Nanobody design notes: UspA domain-containing protein from Secundilactobacillus

Target, UspA domain-containing protein (possibly one domain of it), numbered from the first residue shown: MPEQGNYVVVAMENTKNANRIFKYAIELAEERHKAVYGIYVIDTVQNLPYDEDQWETWIETQEALGTFNMQRHSEMAAEADIRFIWSVMYGDPVRKIARFANLDNVCHLVMGAYGERHLAMDLLGHKVPEILSHVRENVTLVH

Starting binder, a nanobody, also numbered straight along the chain: EVQLVESGGGVVQPGGSLRLSCVASRIIVSLGTVAWYRQTPGNQRDWLATINTYGQTLYADSVKGRFTVSRDNAKNTVYLQMNSLRPEDTALYYCRDYEDDYWGQGTLVTVSS

Everything below, structures and outcomes alike, is model output, and no effect described here has been tested at the bench.

Step 1 combined two mutations in the starting binder, Tyr54→Phe in CDR2 and Arg96→Gly in CDR3. Tyr54 had packed against the target's Trp86 and Val88, while Arg96 had formed a salt bridge with the target's Asp104. Bearing both substitutions, the binder was predicted to bind the target less strongly than the parent, so the starting design stayed the parent. Neither new side chain was placed with confidence. Glycine has no charge to offer Asp104, which may have contributed, but the two mutations cannot be told apart here.

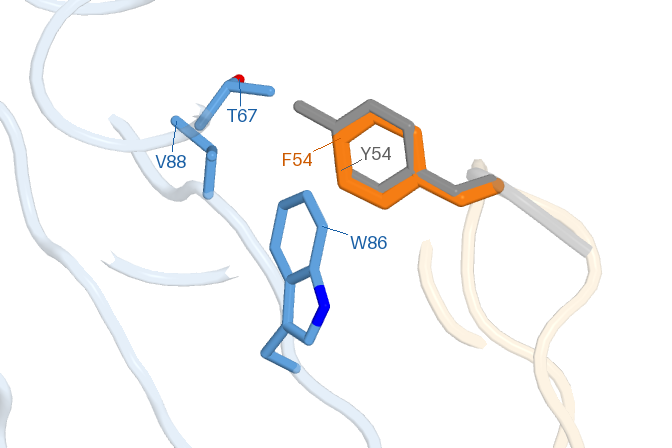
Close-up of Tyr54→Phe with target residues Thr67, Trp86 and Val88; the old side chain is gray, the new one orange and the target blue. The close-ups each come from a single predicted structure, whose polar contacts are dashed; a bond that most other predictions lack is treated as absent in the text.

Step 2 paired Tyr54→Trp in CDR2 with Tyr98→Phe in CDR3. Tyr54 still packed on the target's Trp86 and Val88. Tyr98 was busier: it packed on the target's Phe100 and Leu103, hydrogen-bonded to Asn105, and made a backbone hydrogen bond to Arg99. Predicted affinity annotation (Tyr54→Trp, Tyr98→Phe): decline from the parent, which was kept. The model gave no reliable placement for either new residue. Phenylalanine lacks the hydroxyl that tyrosine could use toward Asn105, a plausible part of the loss, though the larger ring at 54 may also have mattered.

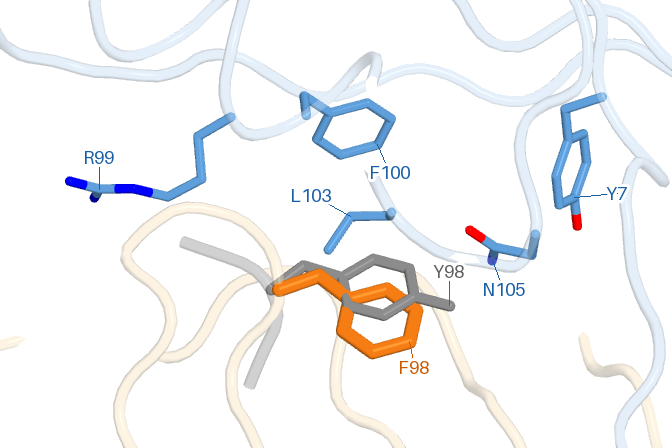
Close-up of Tyr98→Phe with target residues Tyr7, Arg99, Phe100, Leu103 and Asn105.

Step 3 was a single mutation, Asp101→Tyr, late in CDR3. Asp101 had packed on the target's Arg99. With Asp101→Tyr, the binder was predicted to hold the target about as firmly as before, and the mutation was not carried forward. Tyr101 packed on both Arg99 and Leu103 of the target, but the backbone hydrogen bonds from the binder's Tyr98 and Glu99 to Arg99 disappeared. The extra surface of the aromatic ring may simply have been offset by those losses.

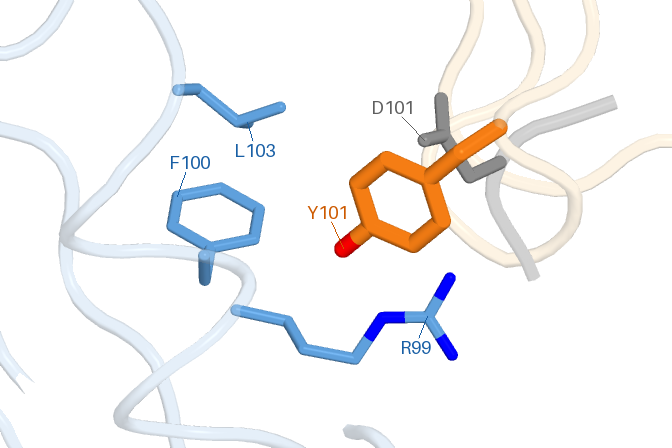
Close-up of Asp101→Tyr with target residues Arg99, Phe100 and Leu103.

Step 4 replaced two neighboring acids in CDR3, Glu99→Trp and Asp100→Trp. Glu99 had made backbone hydrogen bonds to the target's Lys96 and Arg99, and Asp100 a salt bridge with Lys96. Bearing the two tryptophans, the binder was predicted to bind the target less strongly, and the parent stood. Neither tryptophan had a dependable position in the model. This part of the target is positively charged, so swapping two acids for bulky neutral rings probably gave up favorable charge pairing.

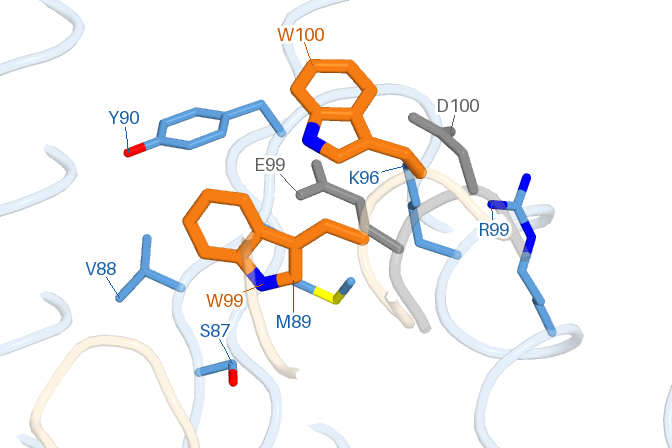
Close-up of Glu99→Trp and Asp100→Trp with target residues Ser87, Val88, Met89, Tyr90, Lys96 and Arg99.

Step 5 returned to CDR3 with Tyr98→Arg alone. As before, Tyr98 packed on the target's Phe100 and Leu103 and hydrogen-bonded to Asn105 and, through its backbone, to Arg99. Predicted affinity annotation (Tyr98→Arg): decline from the parent, which remained in place. The arginine could not be positioned with confidence. A likely reason is that it brings a positive charge close to the target's own Arg99 while removing the aromatic ring.

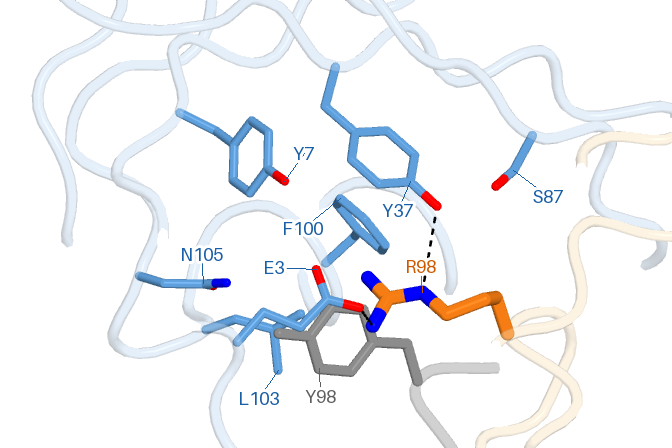
Close-up of Tyr98→Arg with target residues Glu3, Tyr7, Tyr37, Ser87, Phe100, Leu103 and Asn105.

Step 6 was Tyr54→Ser, trading the CDR2 ring that lay on the target's Trp86 and Val88 for a small polar side chain. With Tyr54→Ser, the binder was expected to hold the target about as firmly as the parent did, and the mutation was not kept. Ser54 settled into no lasting contact, and the backbone hydrogen bond from the binder's Glu99 to Lys96 was also lost. That this cost so little suggests Tyr54 had contributed little to the predicted affinity.

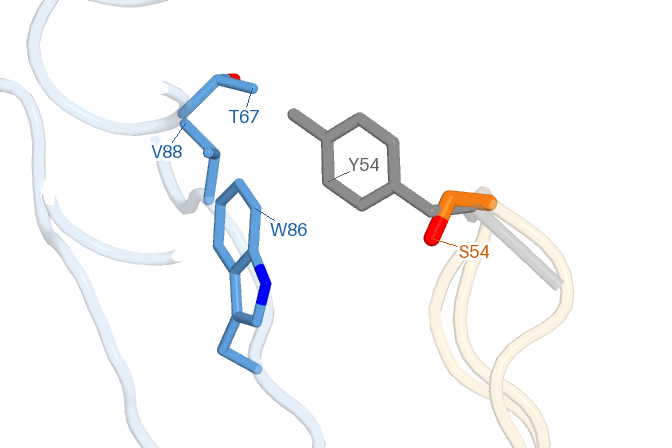
Close-up of Tyr54→Ser with target residues Thr67, Trp86 and Val88.

Step 7 joined Leu58→Tyr, at the end of CDR2, with Tyr98→Asp in CDR3. Leu58 had packed on the target's Tyr7, Ala35, Arg83 and Ile85; Tyr98 had its contacts with Arg99, Phe100, Leu103 and Asn105. Bearing this pair, the binder was predicted to bind the target less strongly, and the parent was retained. The model was unsure where either new side chain sat. A small charged aspartate is a poor substitute for a ring facing Phe100 and Leu103, which may explain some of the drop, but the share due to Tyr58 is unknown.

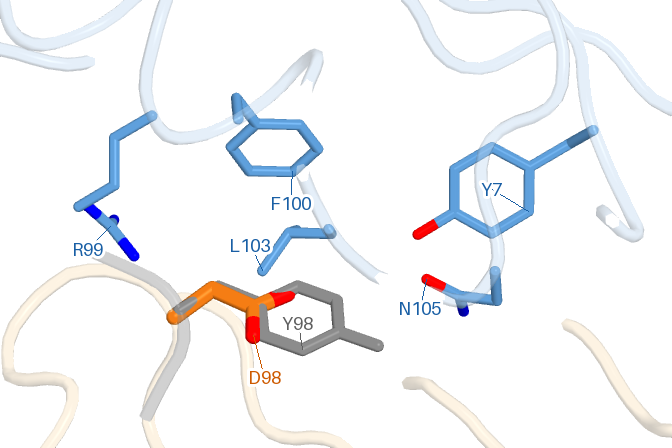
Close-up of Tyr98→Asp, with the variant laid onto the earlier design's pose, and target residues Tyr7, Arg99, Phe100, Leu103 and Asn105.

Step 8 combined Thr33→Asp in CDR1 with Gln56→Glu in CDR2. Thr33 had hydrogen-bonded to the target's Tyr37 and Ser87 and packed on Tyr37, while Gln56 had packed on Ile85 and Trp86. Predicted affinity annotation (Thr33→Asp, Gln56→Glu): large improvement over the parent. Both mutations were carried forward. Asp33 kept the two hydrogen bonds without the packing, and Glu56 touched only Ile85. Leu58 also let go of Ala35, and the binder's Lys64 no longer sat near the like-charged Arg83. A charged aspartate can hydrogen-bond more strongly to hydroxyl groups than threonine can, a possible reason, though this step does not separate the two mutations.

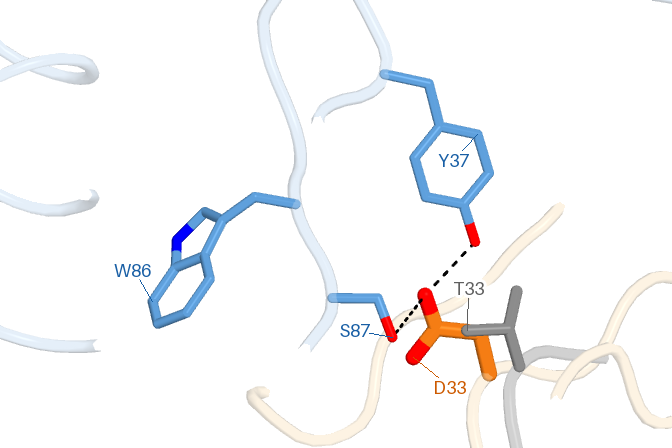
Close-up of Thr33→Asp with target residues Tyr37, Trp86 and Ser87.

Step 9 changed the same two positions in the new parent, Asp33→Glu and Glu56→Ile. Asp33 held the target's Tyr37 and Ser87 by hydrogen bonds, and Glu56 packed on Ile85. With these mutations, the binder was predicted to hold the target less firmly, and neither was kept. Glu33 hydrogen-bonded to and packed on Ser87 but lost Tyr37, and Ile56 moved its packing to Trp86. Elsewhere, the binder's Trp47 lost Asn6 and Tyr98 lost its backbone bond to Arg99. Glutamate has the same charge but is longer, so a poorer fit at 33 is one possible cause.

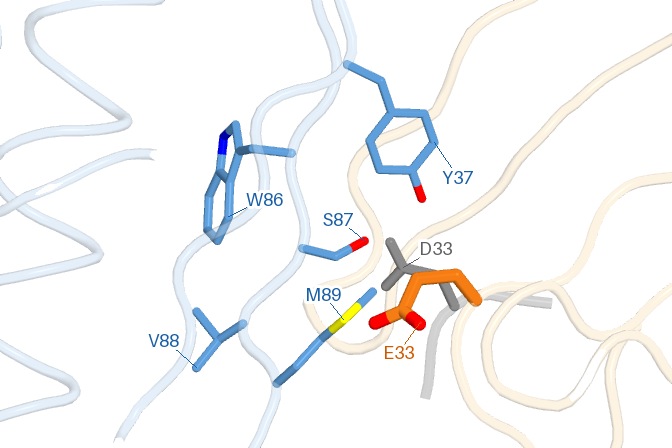
Close-up of Asp33→Glu with target residues Tyr37, Trp86, Ser87, Val88 and Met89.

Step 10 was Thr57→Trp in CDR2. Thr57 had reached the target only through a backbone hydrogen bond to Arg83. Bearing Thr57→Trp, the binder was predicted to bind the target more strongly, and it became the parent. Trp57 kept the backbone bond and added packing on Arg83, while Leu58 gave up its own contact with that residue. The likely gain is the broad aromatic surface laid against the long arginine side chain.

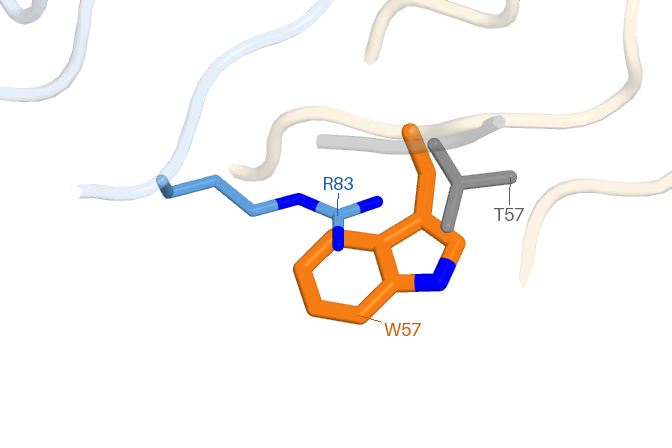
Close-up of Thr57→Trp with target residue Arg83.

Step 11 paired Tyr98→Leu with Glu99→Asp in CDR3. In this parent Tyr98 packed on the target's Phe100 and Leu103. Glu99 packed on Met89, formed a salt bridge with Lys96, hydrogen-bonded through its side chain to the backbone of Tyr90, and made backbone hydrogen bonds to Lys96 and Arg99. Predicted affinity annotation (Tyr98→Leu, Glu99→Asp): no real departure from the parent, which was kept. Leu98 packed on Tyr37, Phe100 and Leu103 and gained a backbone bond to Arg99; Asp99 retained only its backbone bonds. Leucine suits these largely hydrophobic neighbors, which may have made up for what Asp99 lost.

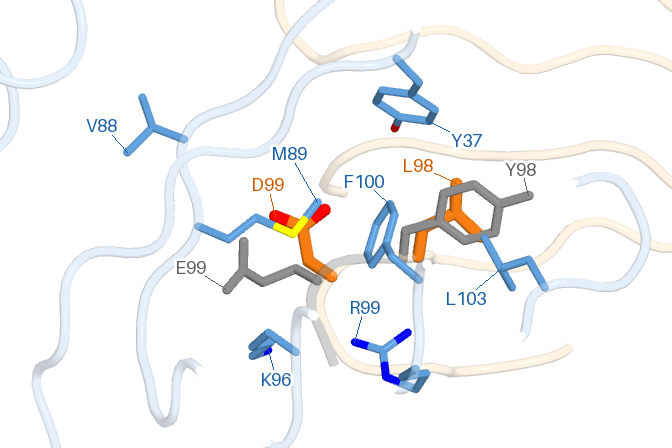
Close-up of Tyr98→Leu and Glu99→Asp with target residues Tyr37, Val88, Met89, Lys96, Arg99, Phe100 and Leu103.

Step 12 tried Tyr98→Gly with Asp100→Asn. Tyr98 packed on the target's Phe100 and Leu103, and Asp100 held Lys96 in a salt bridge. With the two mutations, the binder was predicted to hold the target much less firmly, and the parent stayed. Gly98 had only marginal contact with Arg99 and Phe100, as did Asn100 with Arg99, although Glu99 now packed on Lys96. Glycine offers no side chain and asparagine no charge, so the loss of both packing and charge pairing is a reasonable, if unseparated, explanation.

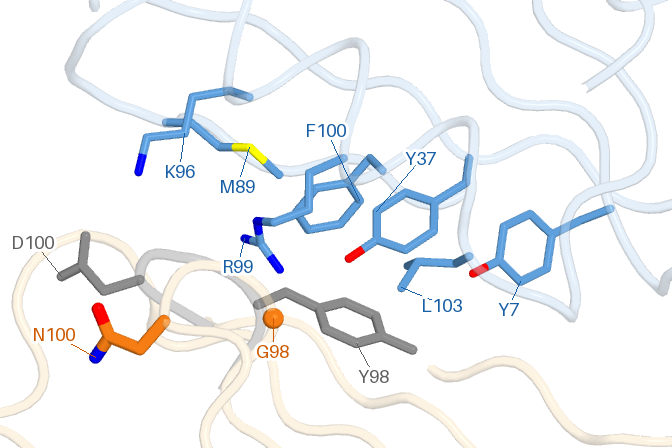
Close-up of Tyr98→Gly and Asp100→Asn with target residues Tyr7, Tyr37, Met89, Lys96, Arg99, Phe100 and Leu103.

Step 13 combined Tyr98→Phe with Glu99→Asp, starting from the same packing at 98 and the same network around Glu99 as in step 11. Bearing this pair, the binder was predicted to bind the target far less strongly, and neither mutation was kept. Phe98 packed on Tyr37, Phe100 and Leu103 with a backbone bond to Arg99, and Asp99 kept only its backbone bonds. The binder's Asp101 gained a salt bridge with Arg99, while its Arg96 came near that same positive charge. The contacts do not explain the size of the drop, since Leu98 had shown the same ones beside Asp99.

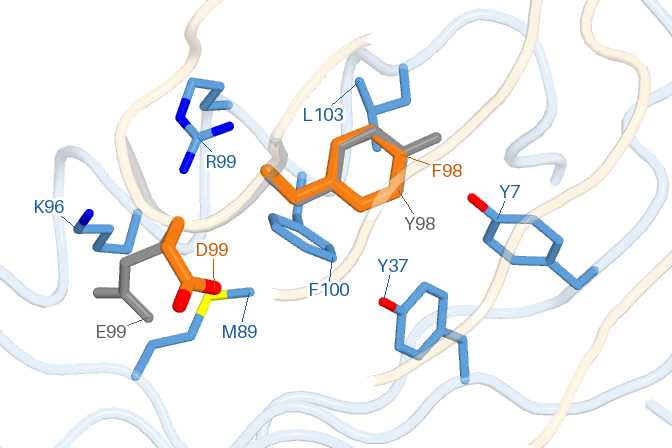
Close-up of Tyr98→Phe and Glu99→Asp with target residues Tyr7, Tyr37, Met89, Lys96, Arg99, Phe100 and Leu103.

Step 14 tested Glu99→Asp alone, against the parent's full set of Glu99 contacts with the target's Met89, Tyr90, Lys96 and Arg99. Predicted affinity annotation (Glu99→Asp): decline from the parent, which was kept. The backbone bonds to Lys96 and Arg99 survived, but the packing on Met89, the salt bridge with Lys96 and the bond to the backbone of Tyr90 did not. Aspartate carries the same charge on a shorter side chain, so reach is the probable difference.

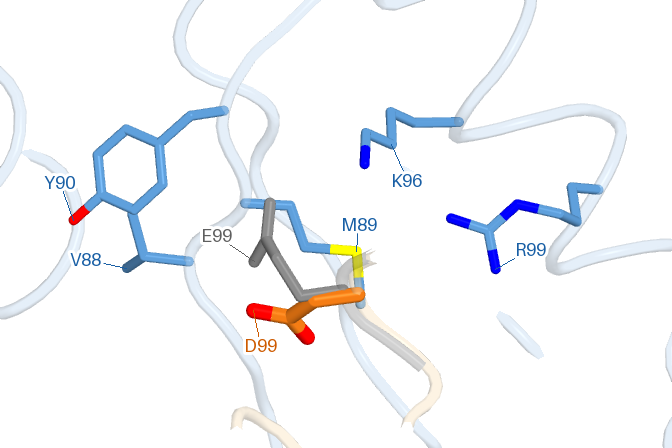
Close-up of Glu99→Asp with target residues Val88, Met89, Tyr90, Lys96 and Arg99.

Step 15 was Asp33→Thr, restoring the original CDR1 residue in place of the aspartate bonded to the target's Tyr37 and Ser87. With Asp33→Thr, the binder was expected to hold the target much less firmly, and Asp33 stayed. Thr33 made both hydrogen bonds and packed on Tyr37; Glu56 gained Trp86 and Tyr98 gained a bond to Asn105, while the binder's Thr50 lost Tyr37. A list of contacts alone would not predict this decline. The missing negative charge, and the stronger hydrogen bonds it can support, is the likeliest reason.

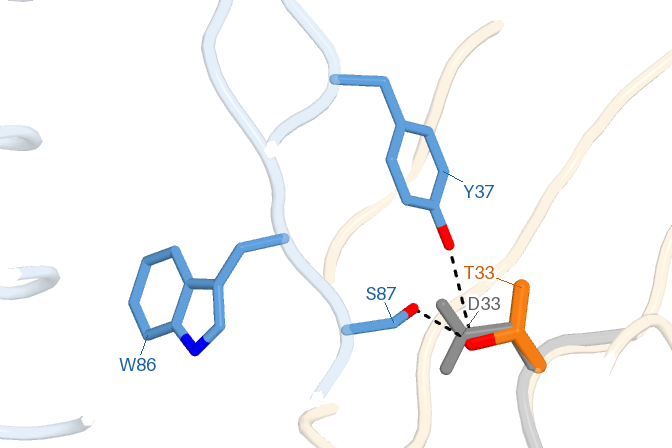
Close-up of Asp33→Thr with target residues Tyr37, Trp86 and Ser87.

Step 16 joined Val29→Pro in CDR1 with Tyr54→Arg in CDR2. Val29 had no lasting contact with the target, and Tyr54 packed on Trp86. Bearing both substitutions, the binder was predicted to bind the target more strongly, and it became the parent. Pro29 still touched nothing steadily, whereas Arg54 packed on Trp86 and its side chain hydrogen-bonded to that residue's backbone. Arginine's length and polarity allow both at once, a plausible source of the gain, but a contribution from Pro29 cannot be excluded.

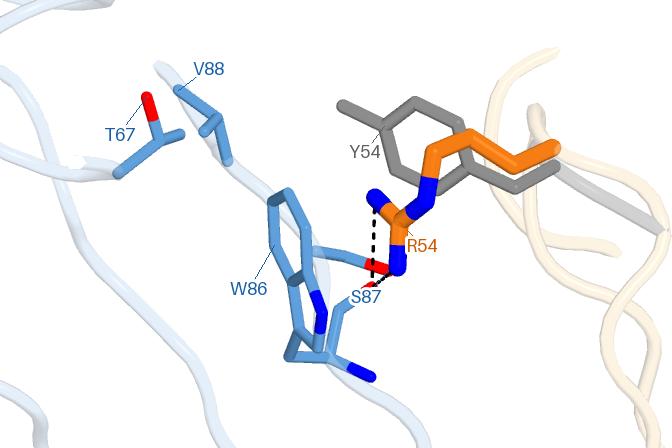
Close-up of Tyr54→Arg with target residues Thr67, Trp86, Ser87 and Val88.

Step 17 altered two CDR2 positions, Arg54→Gln and Trp57→Asn. Arg54 packed on and hydrogen-bonded to the target's Trp86, and Trp57 packed on Arg83 besides its backbone bond there. Predicted affinity annotation (Arg54→Gln, Trp57→Asn): decline from the parent, which was kept. Gln54 only packed on Trp86. Asn57 kept the backbone bond and added a side-chain one to Arg83, and Leu58 packed on Arg83 again. The smaller asparagine has no ring to lay on Arg83, which may account for part of the loss.

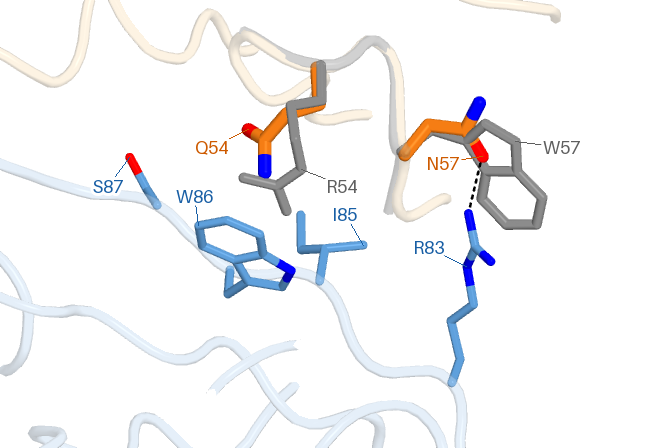
Close-up of Trp57→Asn and Arg54→Gln with target residues Arg83, Ile85, Trp86 and Ser87.

The best design overall was the one from step 16, carrying Val29→Pro, Thr33→Asp, Tyr54→Arg, Gln56→Glu and Thr57→Trp. It was predicted to bind far more strongly than the starting binder.

Final binder: EVQLVESGGGVVQPGGSLRLSCVASRIIPSLGDVAWYRQTPGNQRDWLATINTRGEWLYADSVKGRFTVSRDNAKNTVYLQMNSLRPEDTALYYCRDYEDDYWGQGTLVTVSS

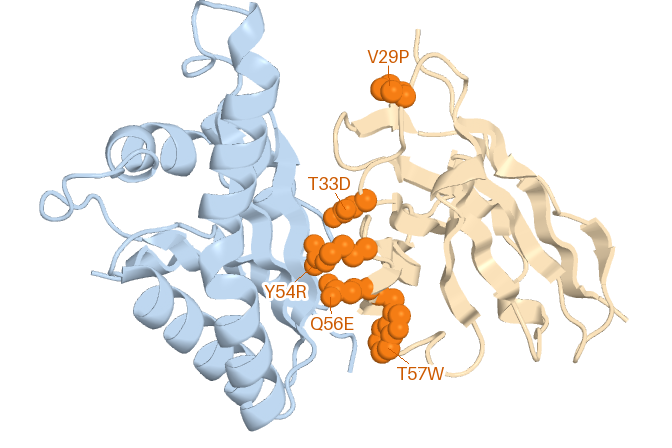
The whole final complex, with the target pale blue, the binder pale orange and the side chains that differ from the start shown as orange spheres.

What the predictions favor is a binder that matches three neighboring surfaces of this target. At Tyr37 and Ser87, position 33 wants a short acid: returning to threonine alone brought a large predicted loss, and glutamate did worse in company with another mutation. Along the strand edge at Arg83 and Trp86, position 57 favors a broad aromatic, the clearest single gain, and position 54 appears to favor arginine, though that gain arrived together with Pro29. The effect of Glu56 was never isolated.

At Lys96 and Arg99, position 99 wants glutamate, whose extra length over aspartate mattered when tested alone. An acid at 100 also seems sensible, but it was replaced only alongside other changes. Position 98 needs a side chain that can pack on Phe100 and Leu103. Tyrosine served well, and leucine held level even beside the unfavorable Asp99. Arginine there was predicted to weaken binding on its own, and glycine, aspartate and phenylalanine did so in combinations. Position 101 tolerated either aspartate or tyrosine. Leu58, packed on Tyr7, Tyr37 and Ile85, is best left hydrophobic, though its one replacement was not tested alone. The main things to avoid are added positive charge beside Arg99, loss of the acids facing Lys96, and small side chains where a broad surface is needed.